# Minibinder mutations against Albimonas RidA

The target was the enamine deaminase RidA, of the YjgF/YER057c/UK114 family, from Albimonas.

Target sequence: MKRTPVNPLDWSAALPMSQGELIEGASRRLRIAGQGELWEDPDDPAGLGVGCPGDMARQLEAALSNVDAVLSAAGMARRHLVQVRLLTTDMRALLAEADAYAAWIAEAGVAPPLTLIGVAALVHPDLMVMVEAEAEA

Starting binder sequence: SEELREKAKEEFSKVYDEAKKEVEEEGKRLAKKYPGKKNEEVKEKIEKKLRKILEKYKKFIQFRAKVYYNPDGTMVLNVQMREPPASDYQ

Predicted structure:
């Protein structure tokens, strides 16, 4: 697989992302559902529990760790990420933790396109962030 | 009660980083001792050892630990921790 960064505009030069990436010769694609600080909770009506309420840093860390777990289970690694989306109910809190994402993706030596999205709600009221991603190899 | 719940949150905040560092350090040692993932038995053995470390914090945290491997054979440690559910304070 060959990946070529495509950055014709100036707005993202200091960010840990490419505006686009041209992908050539990939034969495998992994789509990663939104990951978060989620638990199975049989006492919850929806069957979901959330850890670290109000703690964006720990929730983001857990979400990113879960992305790594899904990649590894699929026989891929963090360097195979080609698209990342961070979905949050609290954009100010997420932006305060931007360095955590930057460090995490820099460890893989890649800068896939990234979108941060503010949403009115996530699947559980205590869930502040989810990470959705795609990987190719 | 509310006072017990507040004390439990304070204790969770104190032990989170301590437990995480201890598990990550032991994970590195275990990765050297059991290189590669040839079968599920080795993976489960490593997971059991990591859970044993976390057992001493179980009054203050609920936890999960899973082991995966990258394509190059390096170990991926997935550890997730949260406050125990409120029913555990009764």
């Amino acid at each position: 697989m060959k990946r070529t960064p495509v950055n014709p505009l100036d707005w993202s030069a200091a960010l840990p992302m490419s505006q686009g990436e041209l992908i050539e010769g990939a034969s495998r694609r992994l789509r990663i559902a939104g990951q978060g600080e989620l638990w199975e909770d049989p006492d919850d009506p929806a069957g979901l529990g959330v850890g670290c309420p109000g703690d964006m840093a720990r929730q983001l860390e857990a979400a990113l760790s879960n992305v790594d777990a899904v990649l590894s289970a699929a026989g891929m690694a963090r360097r195979h990420l080609v698209q990342v989306r961070l979905l949050t109910t609290d954009m100010r809190a997420l932006l305060a933790e931007a360095d955590a994402y930057a460090a995490w993706i820099a460890e893989a030596g890649v800068a896939p396109p990234l979108t941060l999205i503010g949403v009115a709600a996530l699947v559980h009221p205590d869930l502040m962030v989810m990470v959705e991603a795609e990987a190719e190899a | 009660s509310e006072e017990l719940r507040e004390k439990a949150k304070e204790e969770f905040s104190k032990v989170y980083d301590e437990a995480k560092k201890e598990v990550e350090e032991e994970g590195k040692r275990l990765a050297k001792k059991y290189p590669g993932k040839k079968n599920e038995e080795v993976k489960e053995k490593i997971e059991k050892k990591l859970r044993k470390i976390l057992e001493k914090y179980k009054k203050f945290i609920q936890f999960r630990a899973k082991v995966y491997y990258n394509p190059d054979g390096t170990m991926v440690l997935n550890v997730q921790m949260r406050e125990p559910p409120a029913s555990d304070y009764q």

All structures and binding effects described here were computed, and none was measured.

## Trial 1: Y68F

For this binder, Y68F was predicted to be binding-neutral. On the binder's first strand, Y68 lay against A69, S72 and A73 of a target helix, and phenylalanine covered the same residues. This patch of small side chains apparently used the ring and had little need for the hydroxyl. The starting design remained the running best.

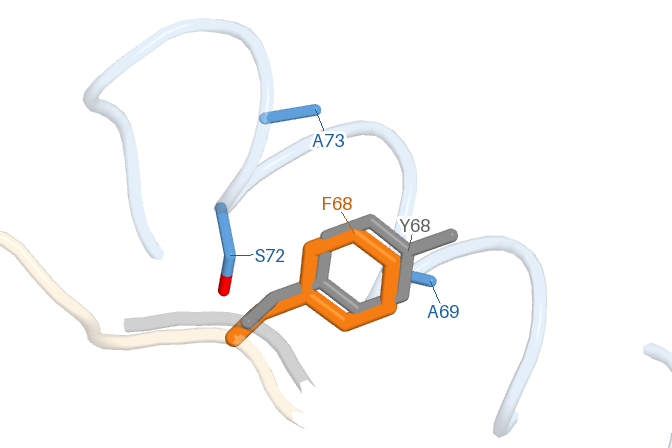
Y68F beside target A69, S72 and A73, with the old side chain in gray, the new one in orange and target residues in blue. In every panel, a dashed line is a polar contact in that particular model; only those that persist from model to model count as bonds in the text.

## Trial 2: F63S

Predicted affinity for F63S was improved. This first-strand position only grazed target W39, whether as phenylalanine or serine. Elsewhere, binder S13 gained a hydrogen bond to target R58, while binder K20 lost its packing against target E61 but kept the salt bridge. Removing the bulky ring may have let the binder settle differently, an indirect effect. The variant became the running best.

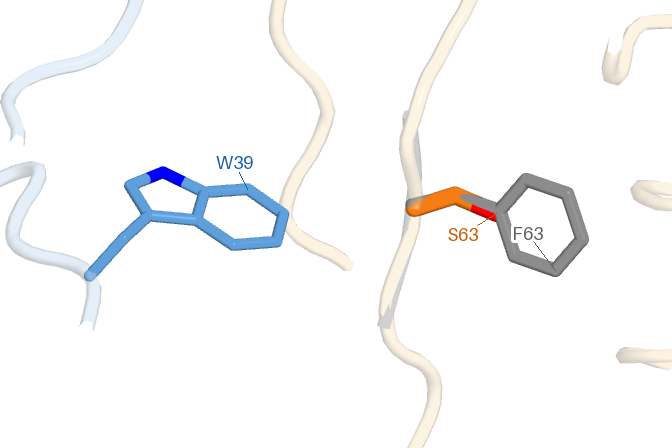
F63S beside target W39.

## Trial 3: Y16K, Y68A, N78Q and M81L

The variant with Y16K, Y68A, N78Q and M81L lost predicted affinity and adopted a different pose. Binder Y16, on the first helix, had rested against target R58, and binder Y68 against target A69 and S72. Neither replacement held a steady contact. On the second strand, binder N78 had hydrogen-bonded to target S65 and N66 and leaned on A69, whereas the longer glutamine bonded to target D43. Binder position 81 stayed marginal.

Losing the aromatic rings along with a closely fitted amide probably unseated the binder, though the effects could not be separated. The mutations were dropped.

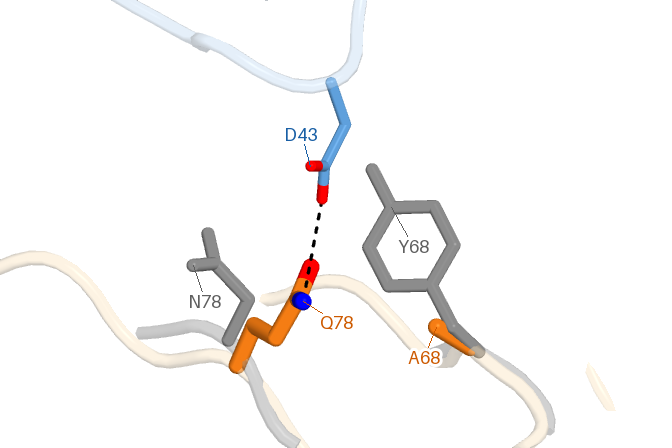
N78Q and Y68A with target D43, the old binder overlaid on the new pose.

## Trial 4: S13R, R64F, Y69W and N70H

For this binder, S13R, R64F, Y69W and N70H together were predicted to hinder binding severely, leaving no reliable placement on the target. In the running best, binder S13 hydrogen-bonded to target R58, so an arginine there risked repulsion. On the first strand, binder R64 lay against target W39 and bonded to the L38 backbone, a bond that a phenylalanine side chain could not make. Binder N70 bonded to target S72, which binder Y69 only brushed. Several polar interactions were at stake at once, and the variant was set aside.

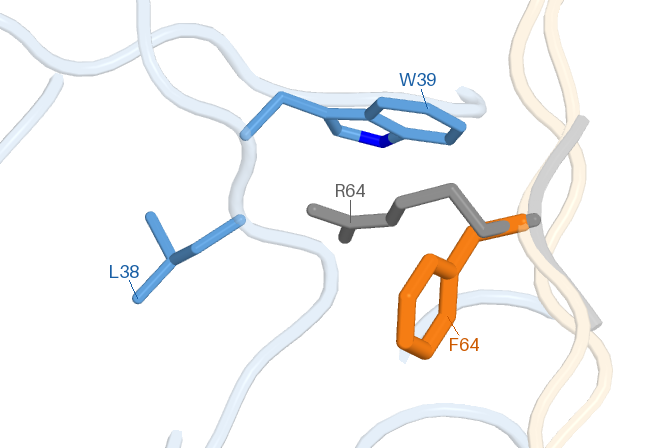
R64F near target L38 and W39, the variant overlaid on the earlier pose.

## Trial 5: S13D, R64K, Y68W and Y69W

With S13D, R64K, Y68W and Y69W, predicted affinity was essentially unaltered. Binder D13 formed a salt bridge with target R58 but also sat near the like charge of target D55. Binder K64 preserved the arginine's contacts with target L38 and W39. Binder W68 covered target A69, S72 and A73, while binder W69 remained peripheral. Elsewhere, binder V76 met target S72, and binder Q80 bonded to the target's L38 backbone.

Keeping a cation at binder position 64 and a ring at 68 seemed to be tolerated, although gains and losses could have cancelled. The running best did not change.

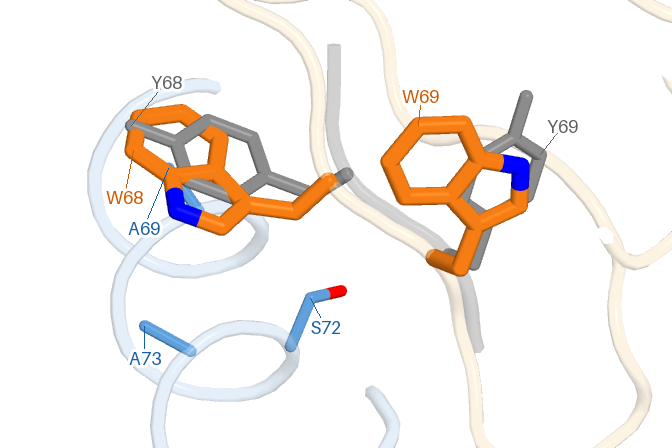
Y68W and Y69W beside target A69, S72 and A73.

## Trial 6: R64V and Y68I

The R64V and Y68I variant suffered a large loss of predicted affinity and could not be docked with confidence. Valine lacked the reach and charge of binder R64, which had met target L38 and W39. Isoleucine replaced the flat ring over target A69 and S72 with a branched side chain. Either change could have been responsible, and neither was kept.

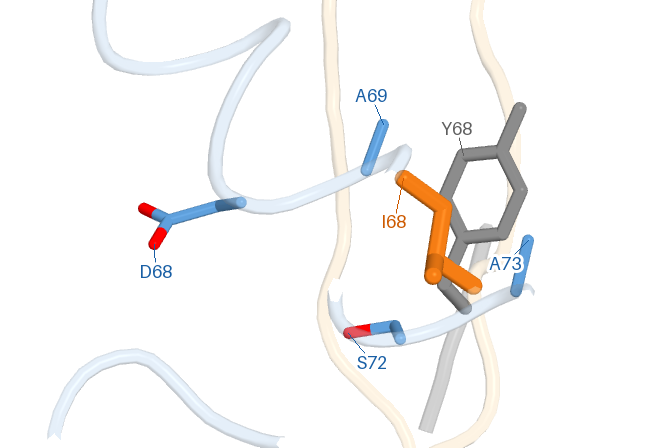
Y68I near target D68, A69, S72 and A73, the variant overlaid on the earlier pose.

## Trial 7: Y16Q and R82F

For this binder, Y16Q with R82F was predicted to hinder binding greatly, and no dependable pose emerged. Binder Y16 had offered a ring to target R58, while binder R82, on the second strand, had lain against target W39 and G51. Arginine pairs well with aromatic faces, and these mutations removed such a pairing at both sites, which may explain the loss. The pair was discarded.

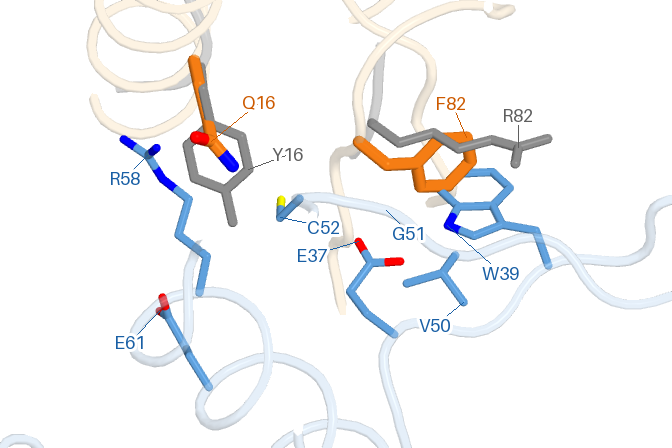
R82F and Y16Q near target E37, W39, V50, G51, C52, R58 and E61, the variant overlaid on the earlier pose.

## Trial 8: D17H and L77Y

Predicted affinity for D17H with L77Y was badly compromised, and the binder's placement became uncertain. Binder D17, on the first helix, had formed a salt bridge with target R58, and histidine could not supply the negative charge. Binder L77, on the second strand, had made only glancing contact with target S65. The salt bridge was the more obvious suspect, but the larger tyrosine might also have disturbed the fold. Both mutations were dropped.

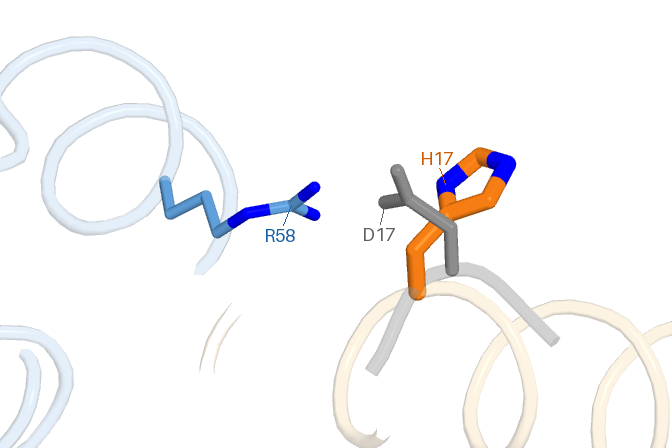
D17H beside target R58.

## Trial 9: K20E, S63G, R64N and N78Y

The variant with K20E, S63G, R64N and N78Y lost a great deal of predicted affinity and had no trustworthy pose. K20E reversed the charge of the first-helix residue that paired with target E61. R64N shortened the side chain against target W39, and N78Y put a large ring where a small amide had bonded to target S65 and N66. Binder S63 had little contact to lose, though glycine could have loosened its strand. With so many plausible causes, none could be singled out. The running best stood.

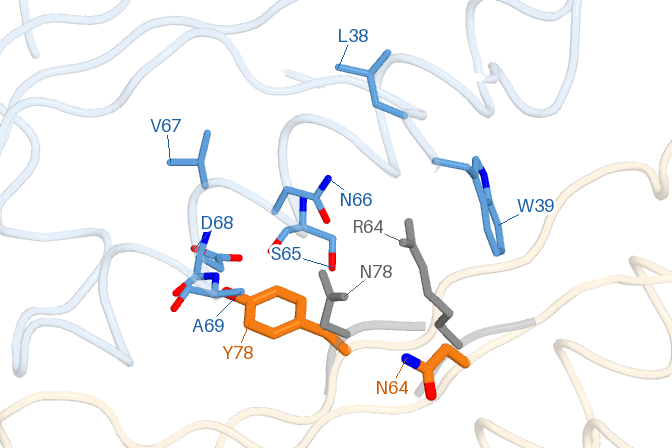
N78Y and R64N near target L38, W39, S65, N66, V67, D68 and A69, the variant overlaid on the earlier pose.

## Trial 10: E41K and Y68F

For this binder, E41K with Y68F was predicted to help binding. Position 41, on the binder's second helix, had no lasting target contact before or after. Binder F68 retained target A69 and S72 and added A73, which the tyrosine did not reach in the running best. Binder Q80 also gained a hydrogen bond to the target's L38 backbone.

Y68F alone had been neutral, but that was before F63S, so the gain could not be assigned to E41K. Both mutations entered the running best.

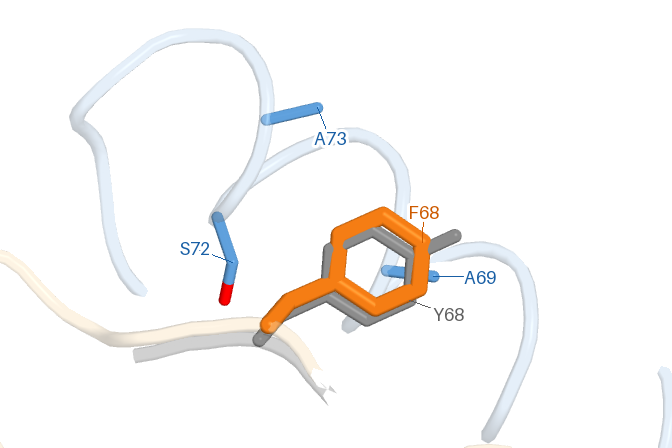
Y68F beside target A69, S72 and A73.

## Trial 11: Y16G, R64P, L77F and Q80E

With Y16G, R64P, L77F and Q80E, predicted affinity was severely compromised, and the model gave no reliable complex. Glycine removed the ring against target R58 and could have weakened the binder's first helix. Proline, a poor fit for most strands, replaced the arginine against target W39. Binder Q80 had touched W39 and bonded to the target's L38 backbone, and glutamate brought a negative charge toward a stretch containing target E37 and E40. L77F enlarged a binder residue that scarcely met the target. None was carried forward.

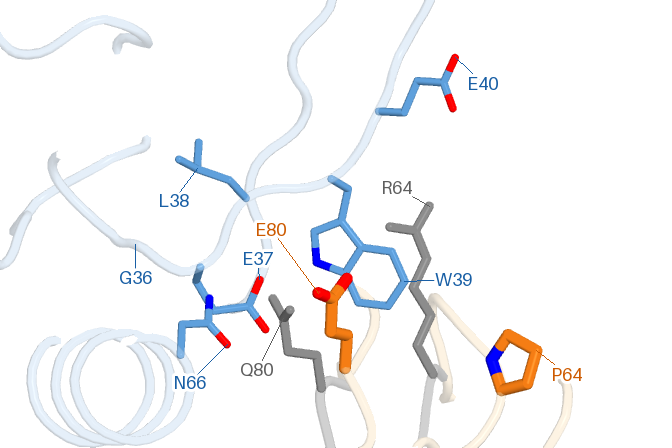
Q80E and R64P near target G36, E37, L38, W39, E40 and N66, the variant overlaid on the earlier pose.

## Trial 12: R64M

The R64M variant lost predicted affinity by a wide margin and no longer had a credible pose. Binder R64 had lain against target W39, and this single mutation showed that a long, flexible, nonpolar side chain was no substitute. Every variant with an uncharged residue here had fared far worse, while the one with lysine had held level. Positive charge therefore seemed important, perhaps for interacting with the tryptophan ring or the acidic residues near it. Arginine was retained.

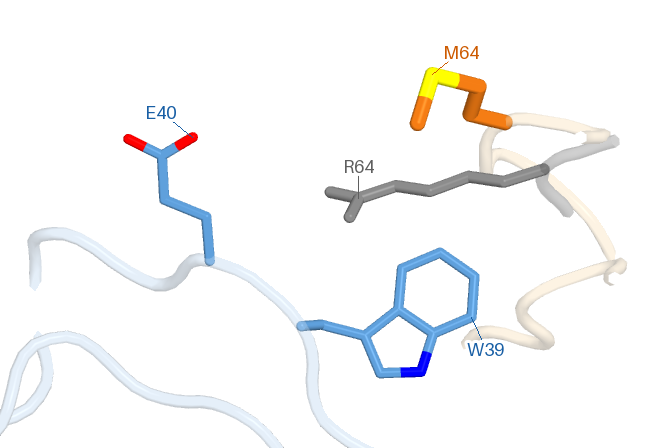
R64M near target W39 and E40, the variant overlaid on the earlier pose.

## Trial 13: F12V, Y69W, N70A and Q80L

For this binder, F12V, Y69W, N70A and Q80L together were predicted to hinder binding strongly, with no convincing placement. F12V shrank the first-helix side chain that met target C52. N70A and Q80L removed the amides at positions that had hydrogen-bonded to target S72 and the L38 backbone, respectively. Y69W had already been tolerated in trial 5, making the other mutations likelier causes. The set was rejected.

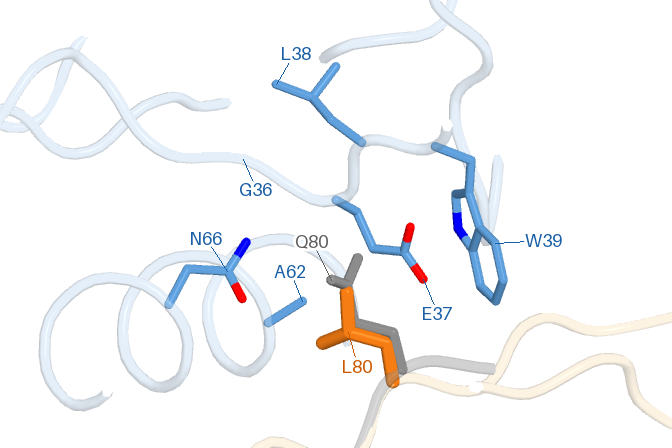
Q80L near target G36, E37, L38, W39, A62 and N66.

## Trial 14: D17I

Predicted affinity for D17I was sharply compromised. The salt bridge from binder D17 to target R58 gave way to a faint contact from isoleucine. Binder S13 also lost its hydrogen bonds to R58, and binder Q80 lost its bond to the target's L38 backbone. The aspartate thus appeared to hold R58 in place for neighboring interactions, a reading consistent with the D17H variant. D17 stayed in the running best.

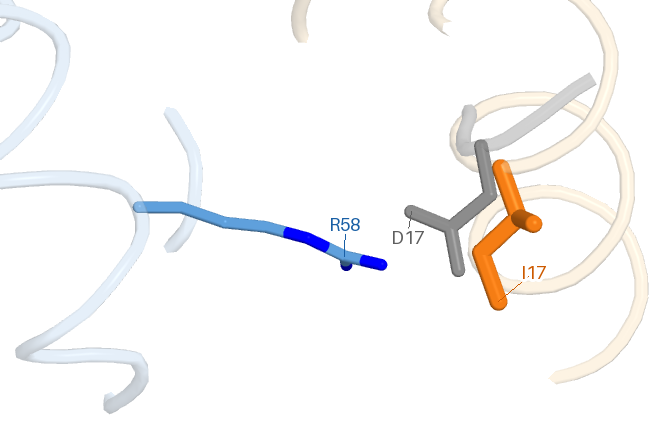
D17I beside target R58.

## Trial 15: P71L, N78H, Q80M and R82L

The variant with P71L, N78H, Q80M and R82L lost much of its predicted affinity, and its pose was unresolved. Binder P71, in the loop between the strands, had rested on target G75 and M76, and leucine may have relaxed that turn. The other mutations altered the binder's second strand, replacing the amide bonded to target S65 and N66 and making two side chains beside target W39 nonpolar. Added hydrophobicity apparently did not make up for the polar groups, though no single cause was isolated. The mutations were dropped.

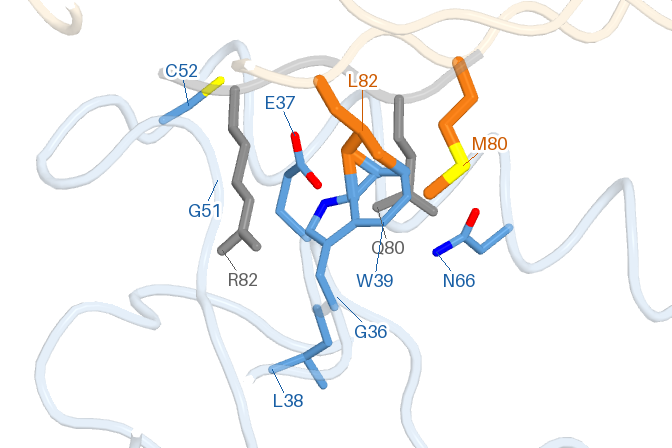
R82L and Q80M near target G36, E37, L38, W39, G51, C52 and N66.

## Trial 16: V15A, E24K, K49A and A65L

For this binder, V15A, E24K, K49A and A65L together were predicted to help binding. Binder E24, on the first helix, had sat close to target E61, and lysine removed that like-charge pairing without forming a stable contact of its own. Binder positions 15 and 49, in the helices, and 65, on the first strand, had no persistent target contact in either form. Relief of repulsion was a plausible explanation, but changes within the binder's fold could also have contributed. All four mutations entered the running best.

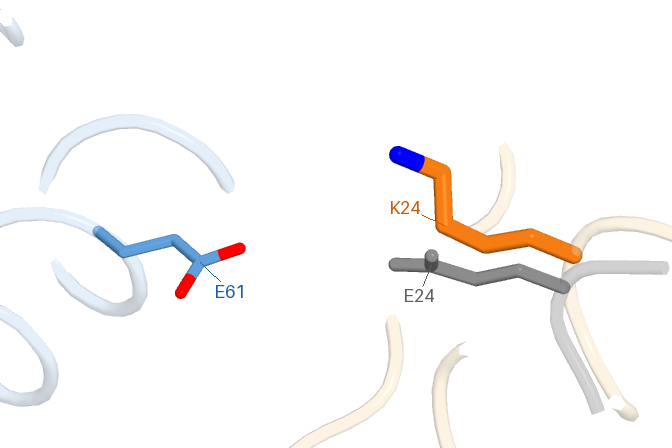
E24K near target E61.

## The resulting design

The best design overall came from trial 16 and carried V15A, E24K, E41K, K49A, F63S, A65L and Y68F. Its modelled interface was confident, and it was predicted to bind far better than the starting design.

Final binder sequence: SEELREKAKEEFSKAYDEAKKEVKEEGKRLAKKYPGKKNEKVKEKIEKALRKILEKYKKFIQSRLKVFYNPDGTMVLNVQMREPPASDYQ

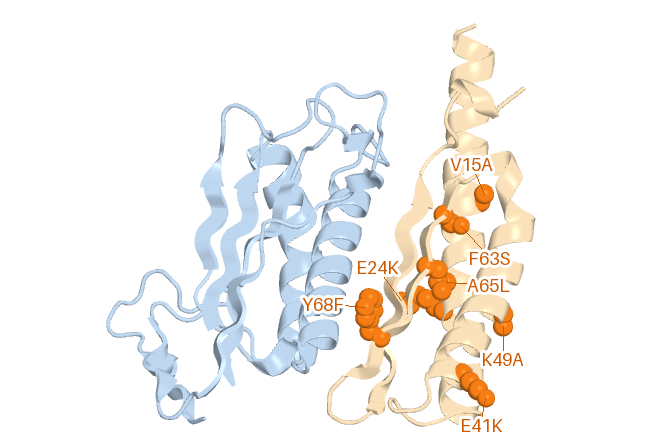
The whole final complex, with the target in pale blue, the binder in pale orange and side chains that differ from the start as orange spheres.

## What the predictions favored against this target

The clearest preferences, each supported by a single mutation, were an acidic residue at binder position 17 facing target R58 and a cation at binder position 64 against target W39. Arginine served at 64, and lysine was tolerated in combination. Nonpolar replacements at either position were predicted to be very costly.

Other preferences rested on the modelled contacts and on grouped mutations. On the binder's first helix, the predictions favored F12 against target C52, S13 and the Y16 ring at target R58, and K20 paired with target E61. They argued against acidic binder residues near E61 and against arginine at binder position 13.

On the binder's strands, Q62, Q80 and R82 joined R64 around target W39, with Q80 also bonding to target E37 and the L38 backbone. Along the target helix, the favored arrangement was an aromatic ring at binder position 68 over A69, S72 and A73, with small amides at binder 78 for target S65 and N66 and at binder 70 for target S72. Binder V76 lay against target D68, and binder P71 against target G75 and M76.

Overall, the predictions favored preserving these charges, rings and amides, and avoiding sets of mutations that traded them for hydrophobic bulk. Every step that improved predicted binding left them in place and included a mutation at a position with little or no direct target contact.